Designing a minibinder against a GIY-YIG superfamily protein

How can a small helical protein cover a surface that mixes greasy side chains, charged groups and exposed backbone? Burying the greasy parts is generally favorable, but each polar group stripped of water needs a new partner. That was the problem posed by a site spanning a helix, strands and loops on a predicted endonuclease of the GIY-YIG superfamily from Gammaproteobacteria.

The target sequence was: MLSPWFVYMVRTRQDTLYTGVTTDVDRRFSEHCQGGSKSARYLRGKAPLTLAWHQVVASKQQAMQLEYRVKRLPRRTKDKLVLGLLHLGDLFPEINLDSQVLEMGKSVE

The starting minibinder, 80 residues long, was: SRERIEKLELFAGTVLLTMKQKGERYDRRVGAEFRERIESRMEEFRREGGSVSEVARELRALLREFLEIMKERARERAAQ

In silico complex, binder last:
């Protein structure tokens, strides 16, 4: 089954932010919360966790590119994303988020 | 083909999520209106069948129109 891709951030008890990618944000977040072998190593032992932010993207490649760039952002910038004061299109206009969704439809034509 | 129908469903779902997120940011009523149009077209396709290519073009046209409206709303926000 084909699913959309997301980039997301999880906030830890220590108030740090973890960035990841997935096709199912609720399932992935639940896996992190359970703390087992499916949980990211960075997040183990840092509960409670909250799902701070997520964004749908057009492809796995775009999700991985954005994951790399988002995790390297200064903390203040990540906070603005979480609060809705800043959006990925503002930070990375060259990635063409909206154009990539349009191109996705063209490939179905 | 079954593969092309699955790709169409993936595209429609991604469009709906995009419209929801940008609508909530810039114009909730327009976001809801466009999502209803996408949903109605996909319901019609599922019920009646038809050309995957034609439906995809129609959804792309709706997304393009929606994105132009959101760009206008973003300019209005920046000017305030």
């Amino acid at each position: 089954m084909l699913s959309p891709w997301f980039v997301y951030m999880v906030r830890t008890r220590q108030d740090t932010l973890y960035t990841g990618v997935t096709t199912d944000v609720d399932r992935r977040f639940s896996e992190h919360c359970q703390g087992g072998s499916k949980s990211a190593r960075y997040l183990r032992g840092k509960a409670p966790l909250t799902l701070a932010w997520h964004q749908v993207v057009a492809s796995k490649q775009q999700a991985m590119q954005l994951e790399y760039r988002v995790k390297r952002l200064p903390r203040r910038t990540k906070d603005k994303l979480v609060l809705g004061l800043l959006h990925l299109g503002d930070l990375f206009p060259e990635i063409n988020l909206d154009s990539q969704v349009l191109e996705m439809g063209k490939s179905v034509e | 083909s079954r593969e092309r129908i699955e790709k169409l469903e993936l595209f429609a779902g991604t469009v709906l999520l995009t419209m929801k997120q940008k609508g909530e940011r810039y114009d909730r009523r327009v976001g809801a209106e466009f999502r209803e149009r996408i949903e109605s077209r996909m319901e019609e396709f599922r019920r009646e069948g038809g050309s995957v290519s034609e439906v995809a073009r129609e959804l792309r046209a709706l997304l393009r129109e929606f994105l132009e409206i959101m760009k206008e709303r973003a300019r209005e926000r920046a000017a305030q």

The binder met the target with its first and third helices, and each variant carried one mutation of the current lead, the best design up to that point. All structures were modeled, and the effects on binding are estimates that no experiment has tested.

The first variant, Arg60→Gln in the binder's third helix, matched the starting design in silico. Arginine had hydrogen-bonded to the backbone of target Leu102, rested against Gly105 and Lys106, and formed a salt bridge with Glu109. Glutamine kept the backbone bond and the Gly105 contact, suggesting that the salt bridge was dispensable. The starting design remained the current lead.

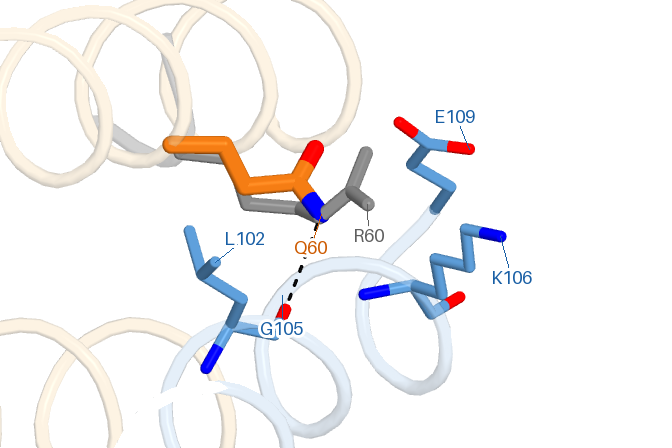
Arg60→Gln is shown with the old side chain in gray, the new one in orange, and target Leu102, Gly105, Lys106 and Glu109 in blue. These views use one predicted model apiece and draw its polar contacts as dashes; the text goes by what most predictions agree on, which may be fewer bonds.

Phe11→Asp, in the first helix, underperformed severely in silico. The phenyl ring had lain across Val101, Met104 and Gly105 of the target helix, and with aspartate the binder could not be placed reliably. A small, charged group was probably ill suited to that nonpolar patch.

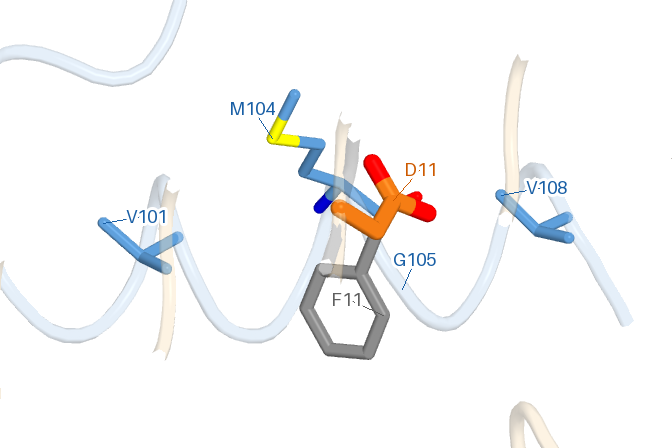
Phe11→Asp is laid onto the earlier design's pose, beside target Val101, Met104, Gly105 and Val108.

Further along that helix, Leu17→Ala outperformed the current lead by a wide margin in silico. Leucine had touched target Pro4, Phe6 and Val56, whereas alanine touched only Val56, and binder Gln21 gained a hydrogen bond to target His54. The smaller side chain may have let the helix settle better against the target's strand. This variant became the current lead.

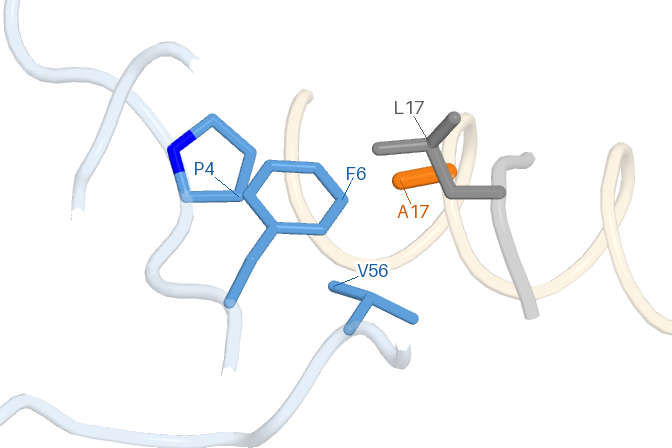
Leu17→Ala is shown with target Pro4, Phe6 and Val56.

One turn on, Gln21→Ser greatly underperformed in silico. Glutamine had hydrogen-bonded to the backbone of target His54 and Val56 and to the side chains of His54 and Gln55. Serine only grazed Gln55, and was apparently too short to replace an amide that can both donate and accept hydrogen bonds.

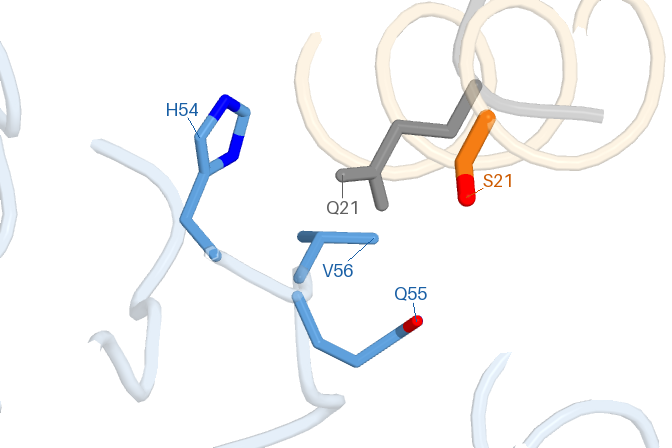
Gln21→Ser is shown with target His54, Gln55 and Val56.

Next door, the charge reversal Lys22→Asp underperformed in silico. Lysine's salt bridge with target Asp98 gave way to two neighboring negative charges, which presumably repelled each other. Binder Gln21 also lost its bond to the side chain of target His54.

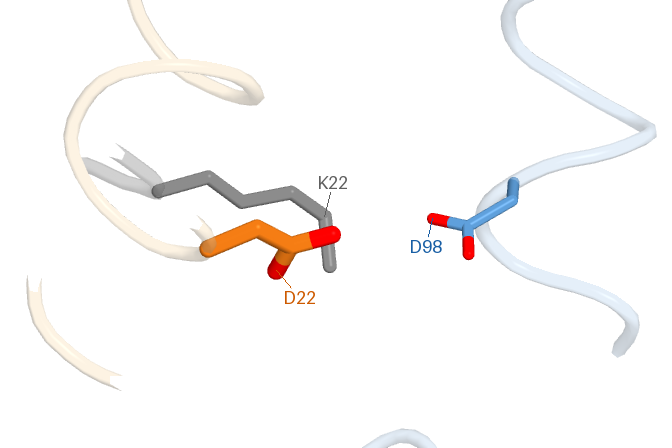
Lys22→Asp is shown with target Asp98.

With Thr14→Tyr in the first helix, the design ran level with the current lead in silico. Threonine had contacted target Val101 and Met104. Tyrosine kept both, reached Pro4, Val56, Val57 and Ala58, and hydrogen-bonded to the backbone of Trp5, Val57 and Ala58. Losses elsewhere may have offset these gains, since binder Leu10 left target Met104 and binder Gln21 lost its bond to the target's His54 side chain. Threonine stayed.

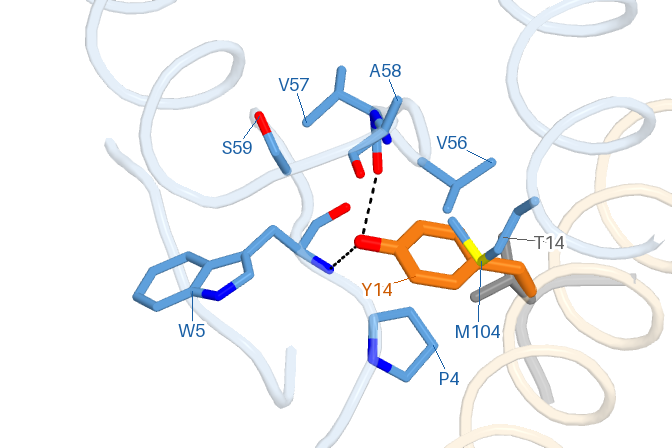
Thr14→Tyr is shown with target Pro4, Trp5, Val56 through Ser59, and Met104.

Gln21→Val underperformed heavily in silico. In place of glutamine's hydrogen bonds along the target strand, valine merely leaned on His54. Its hydrocarbon side chain offered the backbone no polar partner, which likely accounted for the drop.

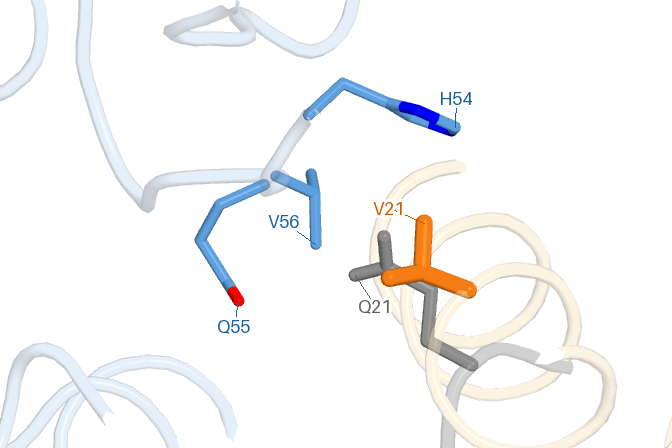
Gln21→Val is shown beside target His54, Gln55 and Val56.

In the third helix, Arg64→Pro made little difference in silico and was not kept. Arginine had only brushed target Leu102; proline sat against it, while binder Leu67 lost contact with that same residue. Proline usually strains a helix, but no net cost appeared here.

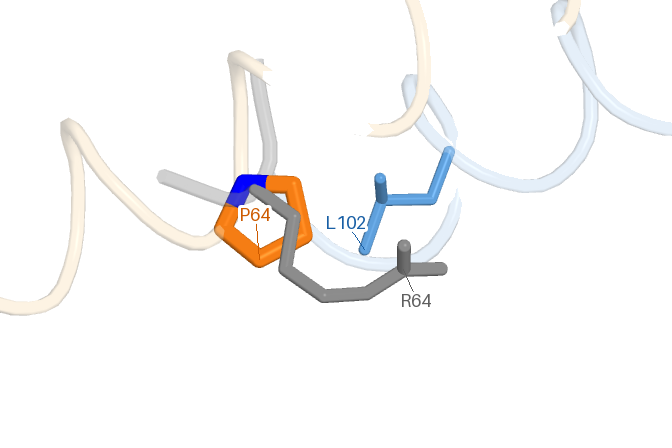
Arg64→Pro is shown with target Leu102.

The first-helix variant Thr18→Glu underperformed in silico. Threonine had made only glancing contact with target Val56 and Val101. Glutamate brought a negative charge near target Asp98, and binder Gln21 lost its hydrogen bond to target Gln55. As at binder position 22, repulsion was a plausible cause.

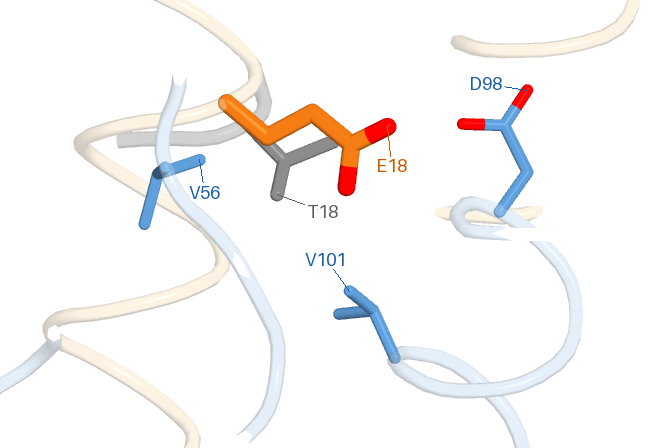
Thr18→Glu is shown with target Val56, Asp98 and Val101.

Arg60→Tyr performed on a par with the current lead in silico. The ring preserved arginine's contacts with target Leu102 and Lys106, but gave up Gly105 and the bond to the Leu102 backbone. Binder Ser53 also lost its bond to the backbone of target Glu109. Position 60 thus looked tolerant, and arginine remained.

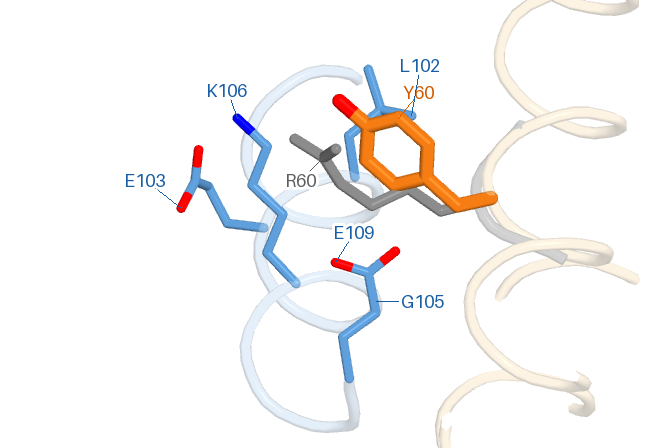
Arg60→Tyr is shown with target Leu102, Glu103, Gly105, Lys106 and Glu109.

Glu9→Asn, in the first helix, left performance in silico essentially unchanged and was not adopted. Neither side chain made a lasting contact with the target, so there was probably little to gain or lose.

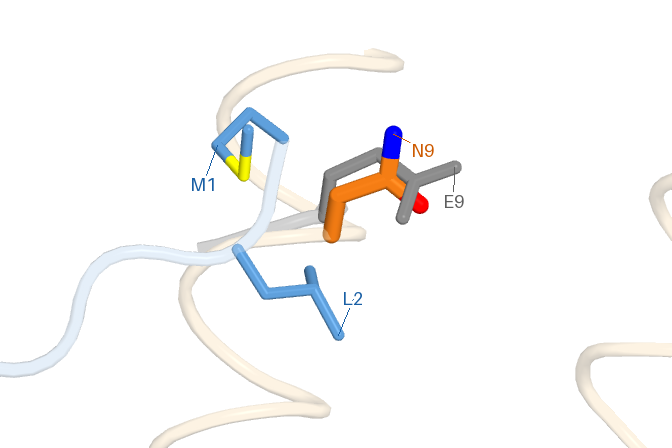
Glu9→Asn is shown with target Met1 and Leu2.

Thr14→Ile underperformed the current lead in silico. Isoleucine retained threonine's contacts with target Val101 and Met104 and added Pro4, so the contacts did not explain the result. Size alone seemed an unlikely cause, because the larger tyrosine had been tolerated.

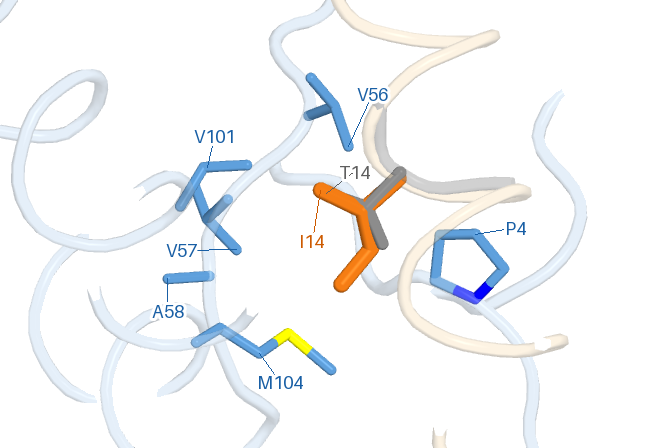
Thr14→Ile is shown with target Pro4, Val56, Val57, Ala58, Val101 and Met104.

The variant carrying Gln21→Phe underperformed by a large margin in silico. The ring lay against target Gln55 and His87 but made none of glutamine's hydrogen bonds. Taken with serine and valine, this suggested that the position needed both reach and a polar tip.

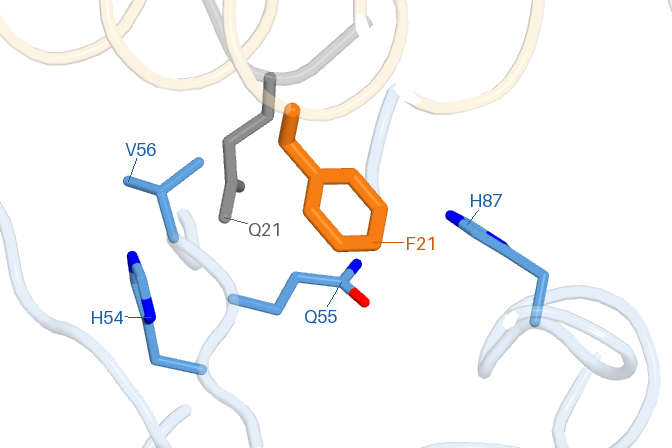
Gln21→Phe is shown with target His54, Gln55, Val56 and His87.

A turn further along the first helix, Arg25→Trp outperformed the current lead in silico. Arginine had rested on target His87 alone, while tryptophan covered both that loop residue and Gln55 on the strand. Binder Gln21 lost its hydrogen bonds to the side chains of target His54 and Gln55 but kept those to the backbone. The broad indole ring seemingly more than repaid the loss, and this variant, with Ala17 and Trp25, became the current lead.

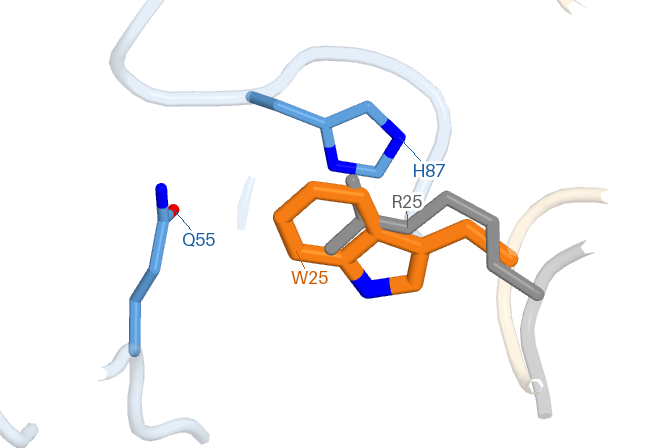
Arg25→Trp is shown with target Gln55 and His87.

In the third helix, Leu63→Arg underperformed sharply in silico. Like leucine, arginine touched target Val101 and Leu102, and it added a bond to the Asp98 backbone. However, target Leu102 lost its hydrogen bond from binder Arg60 and its contact with binder Leu67. Fitting a long, charged side chain onto this greasy patch probably cost more than the new bond returned.

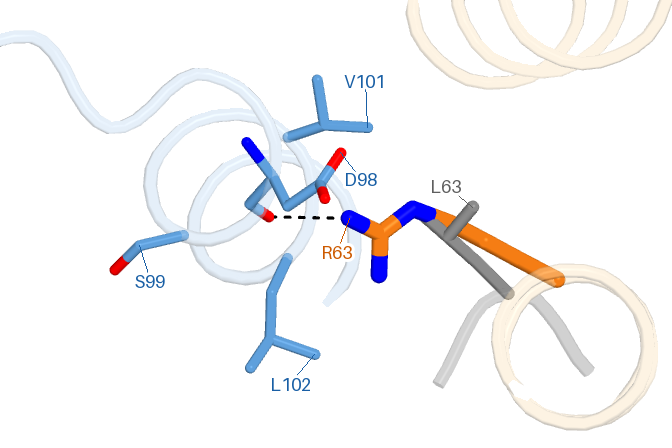
Leu63→Arg is shown with target Asp98, Ser99, Val101 and Leu102.

Trp25→Gln strongly underperformed in silico. Glutamine still touched target His87 and even hydrogen-bonded to it, but lost tryptophan's contact with Gln55. This supported the idea that covering both residues mattered more than an added polar bond.

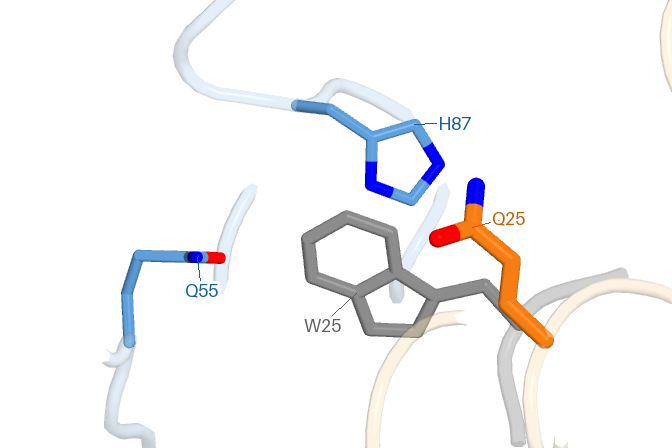
Trp25→Gln is shown beside target Gln55 and His87.

Adding a hydroxyl through Phe11→Tyr gave a variant that underperformed in silico. Both rings contacted target Val101, Met104 and Gly105, so the contacts offered no explanation. One possibility, consistent with the aspartate variant, was that the patch disfavored polar groups.

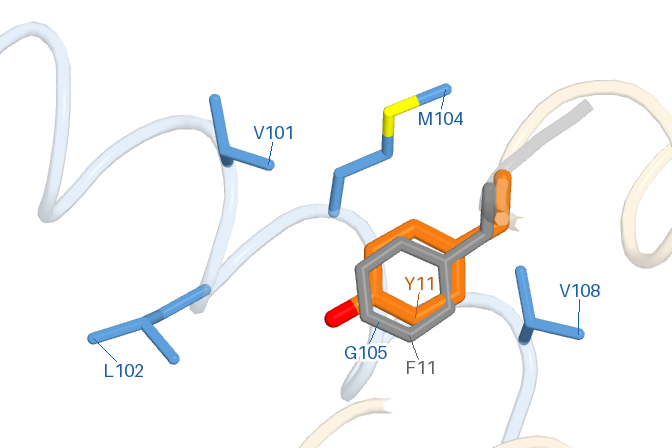
Phe11→Tyr is shown with target Val101, Leu102, Met104, Gly105 and Val108.

Arg64→Tyr roughly tied with the current lead in silico and was not carried forward. Tyrosine settled against target Leu102, which arginine had scarcely reached, but as with proline the closer contact brought no evident benefit.

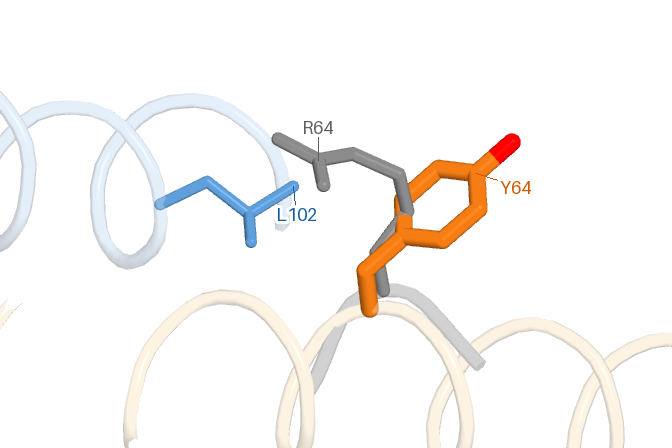
Arg64→Tyr is shown beside target Leu102.

Gly13→Phe, in the first helix, underperformed drastically in silico. Glycine had just skimmed target Pro4, and with phenylalanine no trustworthy arrangement of the complex emerged. There may have been no room for a ring so near the target's loop.

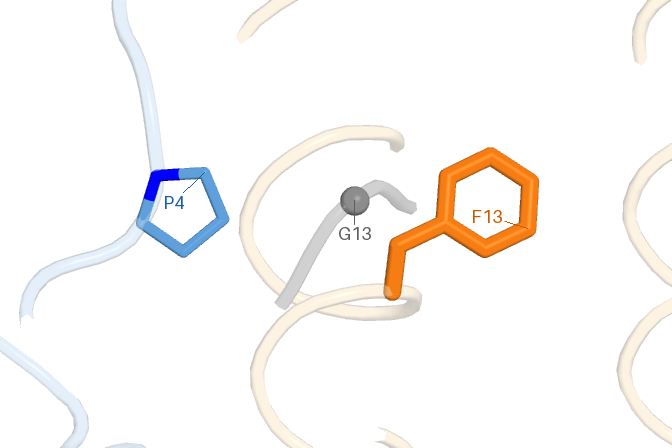
Gly13→Phe is laid onto the earlier design's pose, beside target Pro4.

The best design overall combined Leu17→Ala and Arg25→Trp. It far outperformed the starting design in silico, and its interface was predicted with confidence. Its sequence was: SRERIEKLELFAGTVLATMKQKGEWYDRRVGAEFRERIESRMEEFRREGGSVSEVARELRALLREFLEIMKERARERAAQ

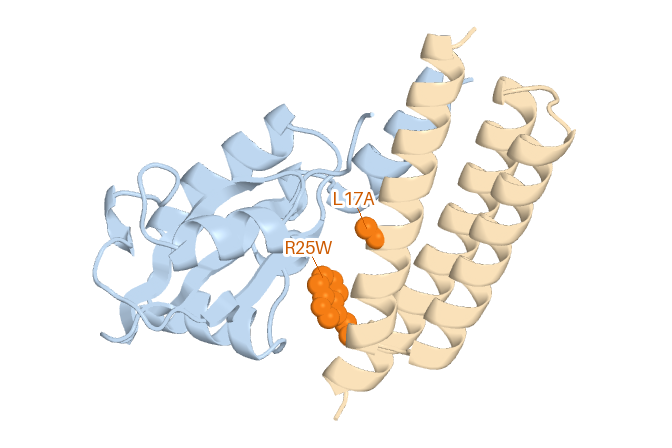
The final complex is shown with the target in pale blue, the binder in pale orange, and the side chains from Leu17→Ala and Arg25→Trp as orange spheres.

What, then, did the predictions favor? Against the target helix, they favored nonpolar side chains, with binder Phe11 over Val101, Met104 and Gly105, and binder Leu63 over Val101 and Leu102. Beside these, they favored a positive Lys22 paired with target Asp98. Toward the strands, they favored a small Ala17, which in the final model touched target Phe6 and Val56, the amide of Gln21 bonded to the backbone of target His54 and Val56, and a broad Trp25 across target Gln55 and His87.

Binder positions 9, 60 and 64 tolerated the mutations tried, and position 14 accepted threonine or tyrosine better than isoleucine. The predictions argued against bulk at binder positions 13 and 17, acidic side chains near target Asp98, polar or charged replacements at binder positions 11 and 63, and giving up the hydrogen bonds from Gln21 to the target's backbone.